Biochemist: Our starting design is a nanobody against the bacterial UPF0250 protein DSM104440_03682.

Target: MQSPPDPSQSPLQFPTVFPIKVMGRREDGFAQVVSEITLKHAPDFHPETIEMRSSKNGRYISFTVTINAKSREQLDALYSELSKHPMVLMVL

Starting design: QLQLVESGGGLVQAGGSMRLSCAASGTSSIGAAGWHRQAPGKQRELVAKINGGYIYYDDSVKGRFTISRDNTKNTVYLQMNSLKVEDTAVYYCAAKTERDSNRVYWGQGTQVTVSS

The predicted pose of the binder on its target:
């Protein structure tokens, strides 16, 4: 049986270390929100490993959370919750 | 370092198709990339992203939109089929270079308007 060719069909092998960048406006509690959502979906995440970067003008802040991703379903759920949070402007 | 330029937007009737392009210029290759959109009066939302072997789509576009990349042209695409009026928005490309510690780069946005 034939599968259609598709560049996205190079499947991700799990478990894998997977970094996710989350950006939003600088607001109190933003780091906590990102950490809490990440822990909800990846309980083995270490919040002390979050990397932070602010924009040149200081209006935006980004965090990188790196998880040990166990499945596509875990990643989908994490991306969905992060991307829908009101404080979050961008997820990559 | 990257500079991103979106193209391909415009006016299309509901049920139609359109392809957006995000061309990256500079010496760096695209790493993770994605499309976000912002409709009037709404917050910017993630539409789709691609990072190596992982692709994510928002539920509102699954089965209708396809993200892809052409590494030889350093370009990311969003193929949009079965377009609906609610897909009307400014679409923004965002990308990182292959190195995870690099900055996020954004394009200026391209307007997509879906008429009934």
């Amino acid at each position: 049986m034939q599968s259609p060719p598709d560049p996205s069909q190079s499947p991700l092998q799990f478990p894998t270390v997977f970094p996710i960048k989350v950006m939003g406006r600088r607001e109190d509690g933003f780091a906590q929100v990102v950490s809490e959502i990440t822990l909800k979906h990846a309980p083995d995440f270490h919040p002390e490993t979050i990397e932070m970067r602010s924009s040149k003008n200081g209006r935006y802040i980004s965090f990188t959370v790196t998880i040990n991703a166990k499945s596509r379903e875990q990643l989908d759920a994490l991306y969905s919750e992060l991307s829908k949070h009101p404080m979050v402007l961008m997820v990559l | 370092q990257l500079q991103l330029v979106e193209s391909g937007g415009g006016l299309v009737q509901a049920g139609g198709s359109m392809r957006l392009s995000c061309a990256a210029s500079g010496t760096s290759s695209i790493g993770a990339a994605g499309w976000h959109r912002q409709a009037p009066g709404k917050q910017r939302e993630l539409v789709a992203k691609i990072n190596g072997g992982y692709i994510y789509y928002d539920d509102s576009v699954k089965g209708r939109f396809t993200i892809s990349r052409d590494n030889t042209k350093n370009t990311v695409y969003l193929q949009m089929n079965s377009l609906k009026v609610e897909d009307t928005a400014v679409y923004y490309c965002a990308a990182k270079t292959e190195r995870d510690s690099n900055r996020v780069y954004w394009g200026q946005g391209t307007q997509v308007t879906v008429s009934s």

How does it sit?

Structural biologist: All structures and outcomes here are computed rather than measured. Numbering runs sequentially along each chain, without an antibody scheme. In the binder's CDR2, Y54 nestles among target L12, F18, R72, L75 and Y79 and hydrogen-bonds to D76, backbone included. Binder K49 and Y56 also meet the helix carrying target Y79. CDR3 and framework residues H36 and W106 cover the target's strands around K21, M23, M90 and L92. Each mutant is compared with the parent, the best design so far.

Biochemist: Y54 fills that niche, while binder I55 grazes target R72. Would Y54D/I55E be a gain or a loss for binding?

Structural biologist: A large predicted loss. No reliable pose emerges, but a carboxylate probably fares badly among hydrophobic side chains and beside the target's acidic D76.

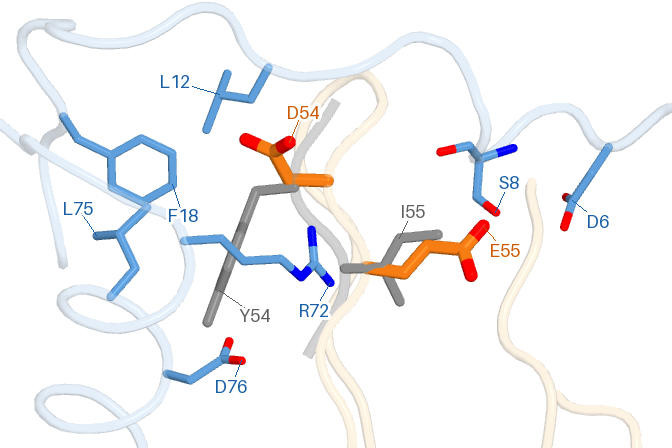
Y54D/I55E overlaid on the parent's pose near target F18, R72 and D76, with old side chains gray, new ones orange and target residues blue. Dashes in these pictures mark polar contacts in a single prediction; the text follows the consensus of the predictions, so the two can differ.

Biochemist: Binder A95 only brushes target L92. Would Y54F/A95R lose grip?

Structural biologist: Yes, its predicted grip loosens, and its placement is uncertain. Phenylalanine lacks the hydroxyl for bonding to target D76, though the bulky arginine could also contribute.

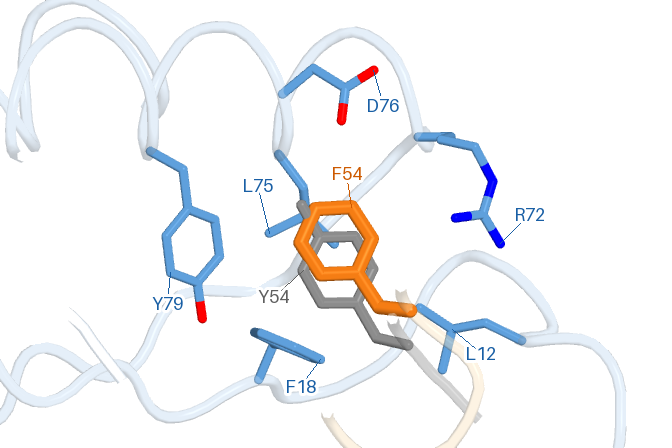
Y54F among target F18, D76 and Y79.

Biochemist: Binder D58 just reaches target K84. Tell me what Y54V/D58Q does to affinity.

Structural biologist: Lowers it sharply, in the prediction. The pose is unresolved; valine is plausibly too short to fill the tyrosine's niche.

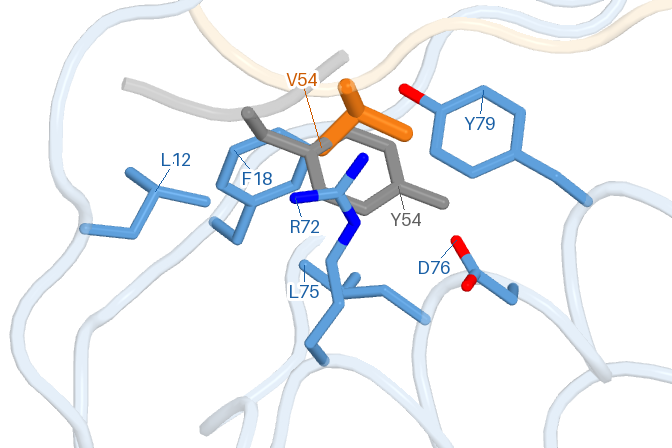
Y54V beside target L12, F18 and L75.

Biochemist: I55L/D58I changes those light contacts with target R72 and K84. Its effect on binding?

Structural biologist: Negative, as modelled, with no dependable pose. Such marginal contacts don't explain the decline.

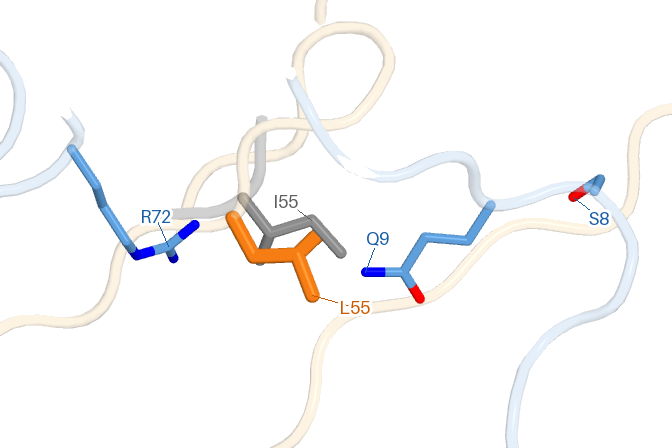
I55L near target S8, Q9 and R72.

Biochemist: Binder Y56 lies against target D76, Y79 and S80. Estimate whether Y54Q/Y56V improves, impairs or maintains binding.

Structural biologist: It is predicted to impair it severely. The new contacts are unclear, but removing both rings probably strips much of the packing from the target's helix.

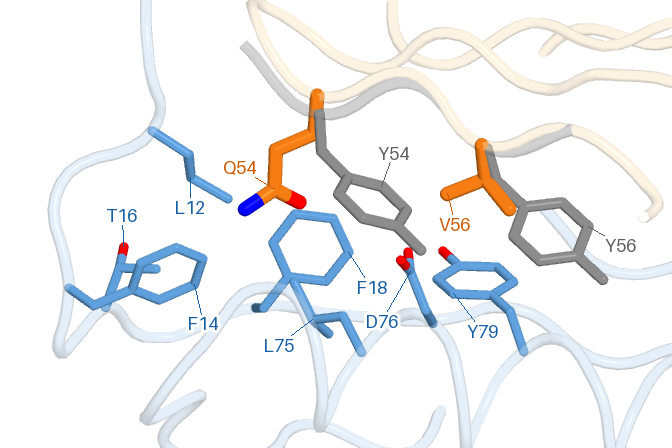
Y54Q/Y56V overlaid on the parent's pose near target F18, D76 and Y79.

Biochemist: Binder A33 and G34, in CDR1, skim target L92. If we introduced A33V/G34R, should we expect improvement?

Structural biologist: No, expect a steep decline. Arginine may not fit where glycine sits, although there is no trustworthy pose to confirm that.

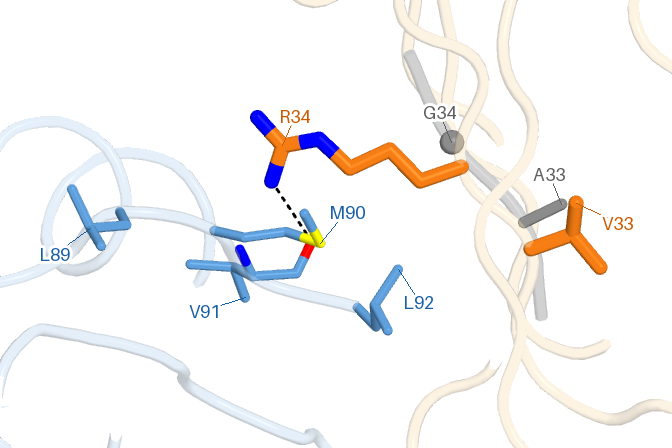
A33V/G34R beside target M90, V91 and L92.

Biochemist: Binder V104 rests on target K21, M90 and L92, while binder S29 makes no lasting contact. Is S29P/V104D a gain or a loss?

Structural biologist: Neither one, by prediction, so the parent stays. Binder D104 forms a salt bridge with target K21 and touches M23; the proline finds no steady partner. The charge pairing may offset lost hydrophobic packing.

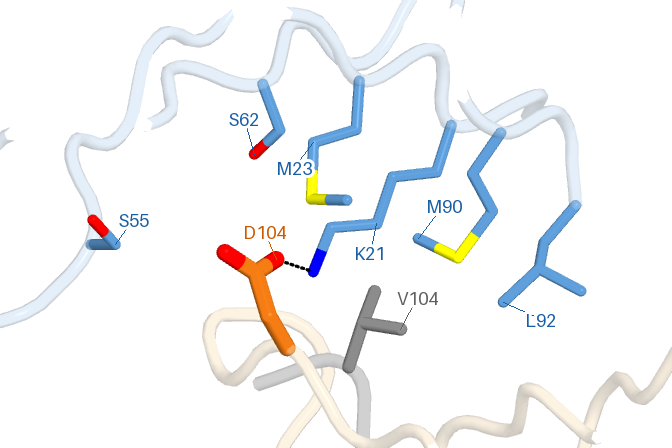
V104D near target K21, M23 and M90.

Biochemist: Y54F/D58T alters the residues facing target D76 and K84. Would it lose grip?

Structural biologist: Yes, its grip is expected to loosen, with no settled pose. The missing hydroxyl is again a suspect, but the accompanying edit could matter too.

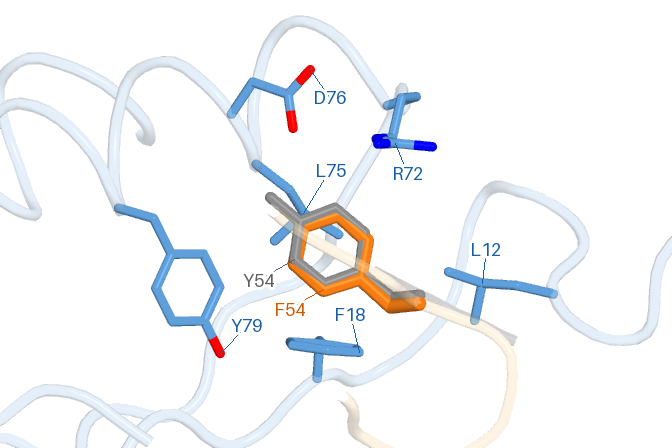
Y54F beside target R72, L75 and D76.

Biochemist: Binder A94 sits against target M90 and L92, and Y56 against the helix. What does Y56L/A94I do to affinity?

Structural biologist: Lowers it, as computed. Binder L56 keeps target Y79 but loses D76 and S80, while I94 retains alanine's partners. Target M90 trades contact with binder V104 for binder R44. Leucine probably covers the helix less well than a flat ring.

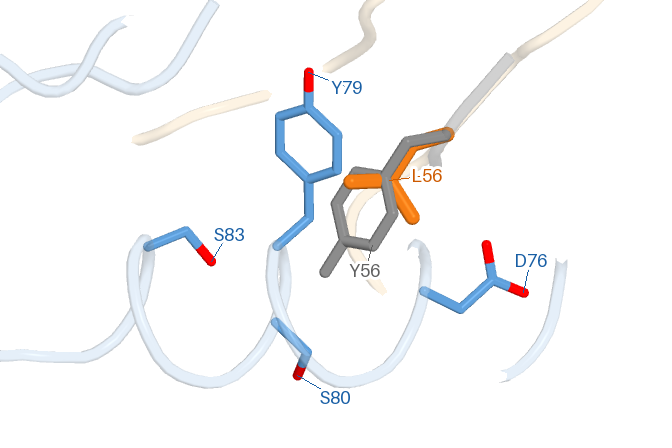
Y56L against target D76, Y79 and S80.

Biochemist: Y54R/D58E changes the niche tyrosine and the aspartate near target K84. Its effect?

Structural biologist: Negative, and strongly so in the prediction. No clear pose results. Arginine might pair with target D76, but probably suits the surrounding hydrophobic residues poorly.

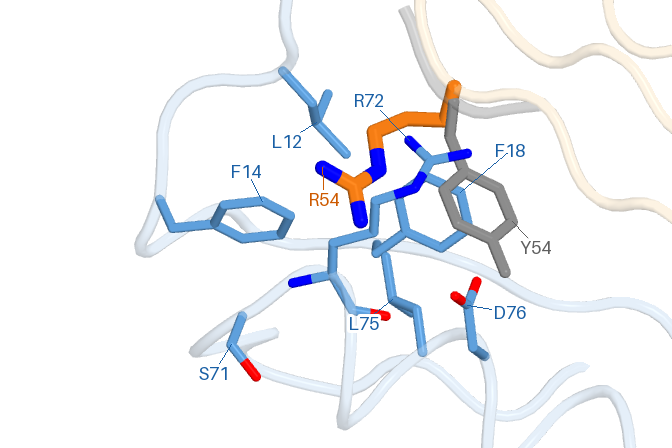
Y54R overlaid on the parent's pose near target F18, R72 and D76.

Biochemist: Binder K49 hydrogen-bonds to target Y79 and leans on it and L92. Pairing it with the niche tyrosine, what is your estimate for K49Y/Y54A?

Structural biologist: Predicted binding is greatly impaired, and the placement is doubtful. Alanine would leave the niche empty, while the new tyrosine may crowd target Y79.

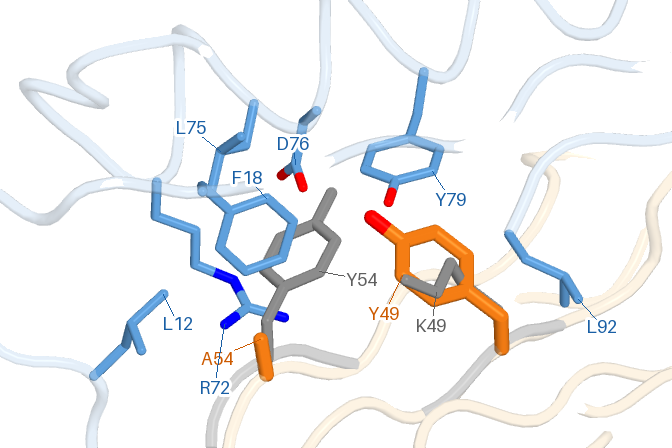
K49Y/Y54A overlaid on the parent's pose near target F18, Y79 and L92.

Biochemist: K49E/I55A replaces that lysine and the isoleucine near target R72. Should we expect improvement?

Structural biologist: No, expect a large decline. Without a firm pose the reason is tentative, but glutamate reverses the charge and cannot donate a hydrogen bond to target Y79.

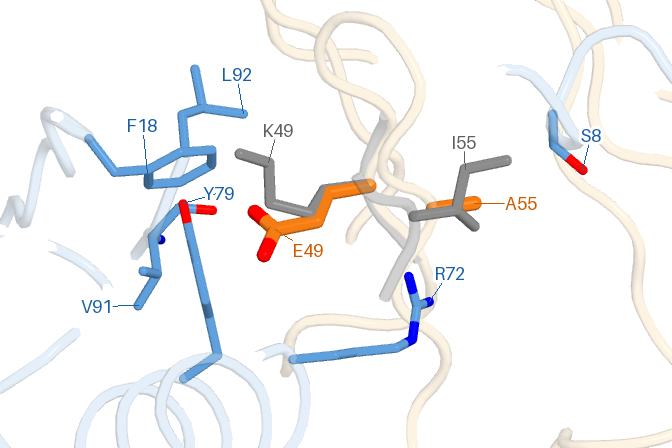
K49E/I55A overlaid on the parent's pose near target R72, Y79 and L92.

Biochemist: Y54W/V104W enlarges both the niche residue and the valine on target K21, M90 and L92. Gain or loss?

Structural biologist: A large computed loss, with no convincing pose. Tryptophan may be too bulky at either site, and it lacks tyrosine's hydroxyl.

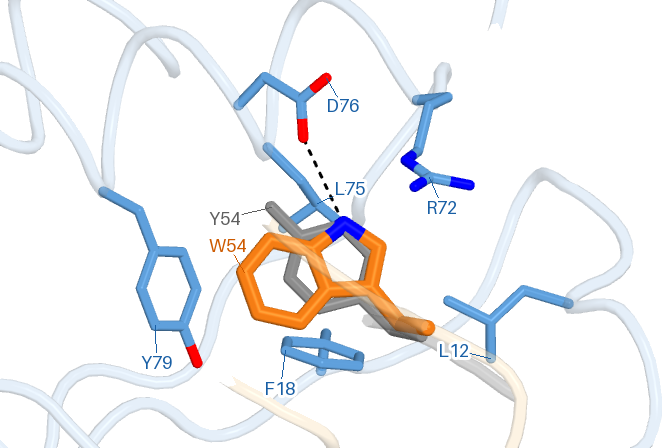
Y54W among target L12, F18, L75 and Y79.

Biochemist: A33W/Y56H changes the alanine skimming target L92 and the ring on target D76, Y79 and S80. Would it lose grip?

Structural biologist: Yes, its modelled grip loosens. Binder W33 still hardly reaches target L92, and H56 keeps target D76 and Y79 but loses S80. Binder N51 gains a hydrogen bond to the target's P19 backbone, while V104 leaves target L92. Reduced packing may outweigh that bond.

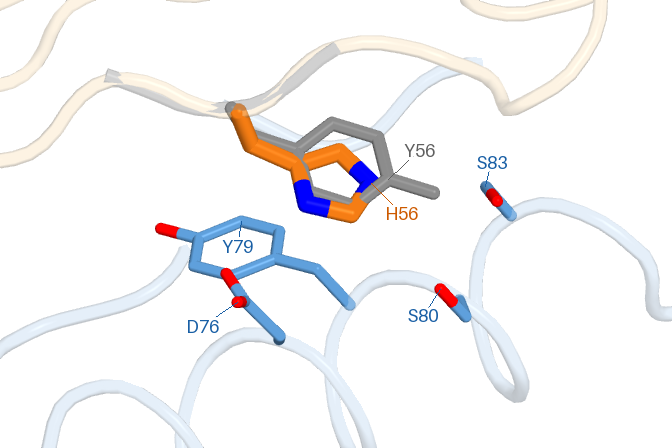
Y56H against target D76, Y79 and S80.

Biochemist: Binder K96 lies against target K21, which V104 touches along with target M90 and L92. Tell me what K96E/V104Y does to affinity.

Structural biologist: Raises it, by prediction, and this mutant becomes the parent. Binder E96 forms a salt bridge with target K21, and Y104 rests on target M90. Turning repulsion between lysines into attraction is a likely reason, though neither edit is isolated.

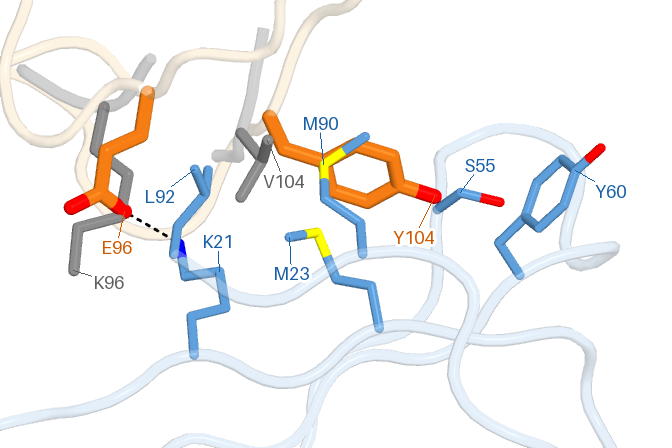
K96E/V104Y near target K21, M23 and M90.

Biochemist: Binder N102 touches target R53, and Y104 is now on target M90. What's the effect of N102T/Y104V?

Structural biologist: Neutral, as predicted, so the parent stays. T102 still touches target R53, and V104 regains target K21 and L92, but binder E96 loses its salt bridge. Those changes may cancel.

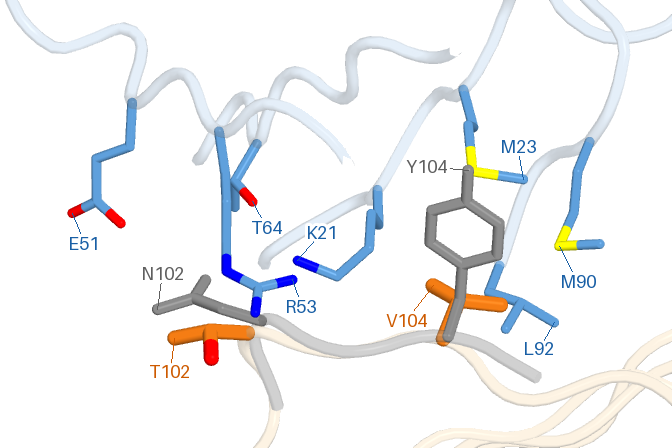
N102T/Y104V near target K21, R53, M90 and L92.

Biochemist: Binder N51 leans on target F18, and N102 on target R53. Estimate whether N51Q/N102T improves, impairs or maintains binding.

Structural biologist: It is predicted to improve it greatly, and becomes the parent. Q51 keeps target F18 and hydrogen-bonds to target Y79 and the P19 backbone, probably through its longer reach. T102 hydrogen-bonds to target R53, while binder I55 loses a backbone bond to target R72. Either edit, or both, may drive the gain.

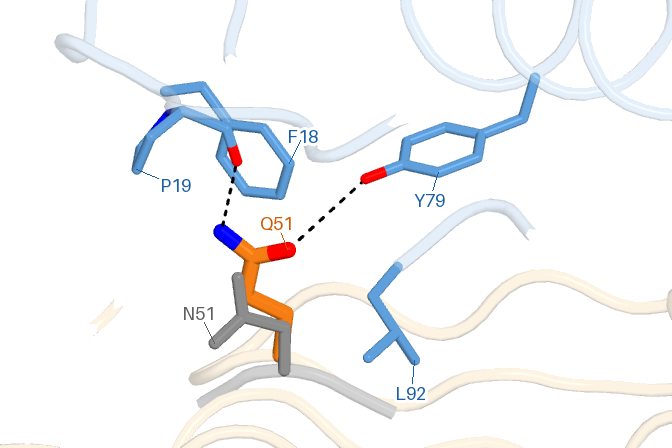
N51Q beside target F18, P19 and Y79.

Biochemist: Binder S101 makes a backbone hydrogen bond to target K21, and G34 grazes target L92. Should we expect G34Y/S101D to improve things?

Structural biologist: No, expect a steep decline, with the pose left uncertain. Bulk replacing the glycine may again be the trouble, though aspartate could also disturb CDR3.

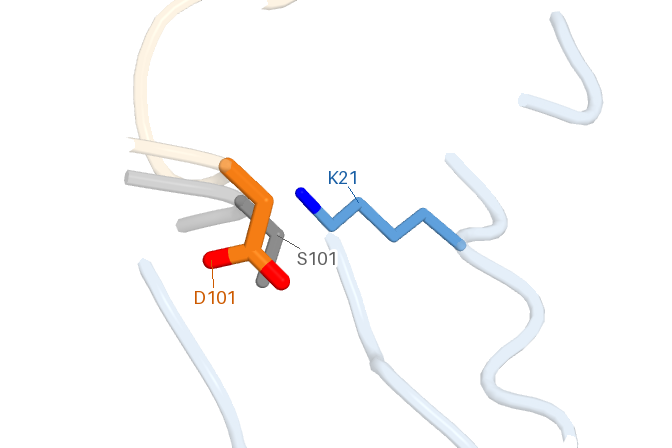
S101D beside target K21.

Biochemist: Binder G53 brushes target S8, S10, L12 and R72, next to the niche tyrosine. Would G53R/Y54F be a gain or a loss?

Structural biologist: A large predicted loss, and the binder shifts. Its new arginine finds no steady partner, and F54 rests only on target F18 and P19. Binder A32 picks up target K21, and L46 moves from target S83 to Y79 and V91. Binder H36 and K49 lose their packing against target M90 and Y79, respectively. Added bulk and the missing hydroxyl may together dislodge CDR2.

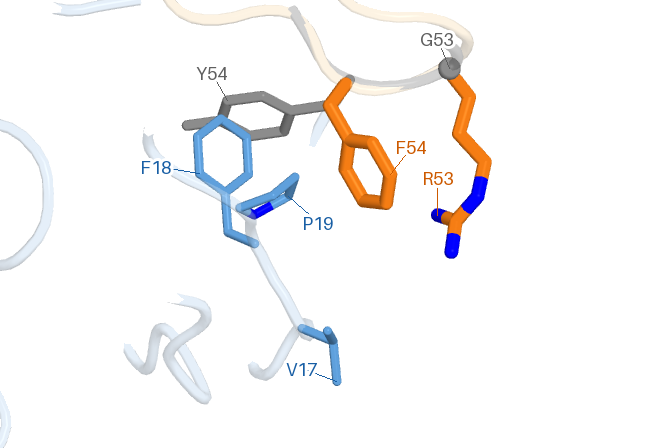
G53R/Y54F near target V17, F18 and P19, with the parent overlaid on the new pose.

Biochemist: Which design comes out best?

Structural biologist: The one carrying N51Q/K96E/N102T/V104Y, predicted to bind far better than the start, with a confidently modelled interface.

Final design: QLQLVESGGGLVQAGGSMRLSCAASGTSSIGAAGWHRQAPGKQRELVAKIQGGYIYYDDSVKGRFTISRDNTKNTVYLQMNSLKVEDTAVYYCAAETERDSTRYYWGQGTQVTVSS

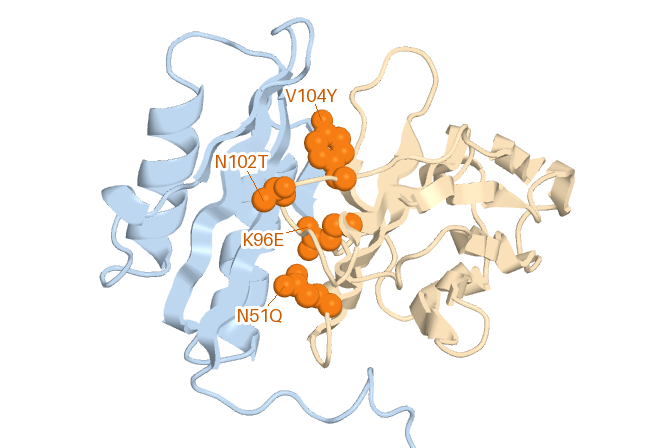
The final complex, with the target pale blue, the binder pale orange and side chains that differ from the start as orange spheres.

Biochemist: So what does this target want from a binder?

Structural biologist: The predictions favor tyrosines at binder positions 54 and 56, the first filling the niche and bonding to target D76, the second covering the helix. They favor lysine at 49 and glutamine at 51 for hydrogen bonds to target Y79. In the best design, binder E96 and D58 pair with target K21 and K84, respectively, and T102 bonds to target R53. Binder H36, A94, Y104 and W106 surround target M90, with some latitude at 104.

Because the edits come in pairs, individual blame is uncertain. Still, the predictions favor avoiding any replacement of binder K49, Y54 or Y56, bulky residues at binder glycines 34 and 53, and a positive charge facing target K21.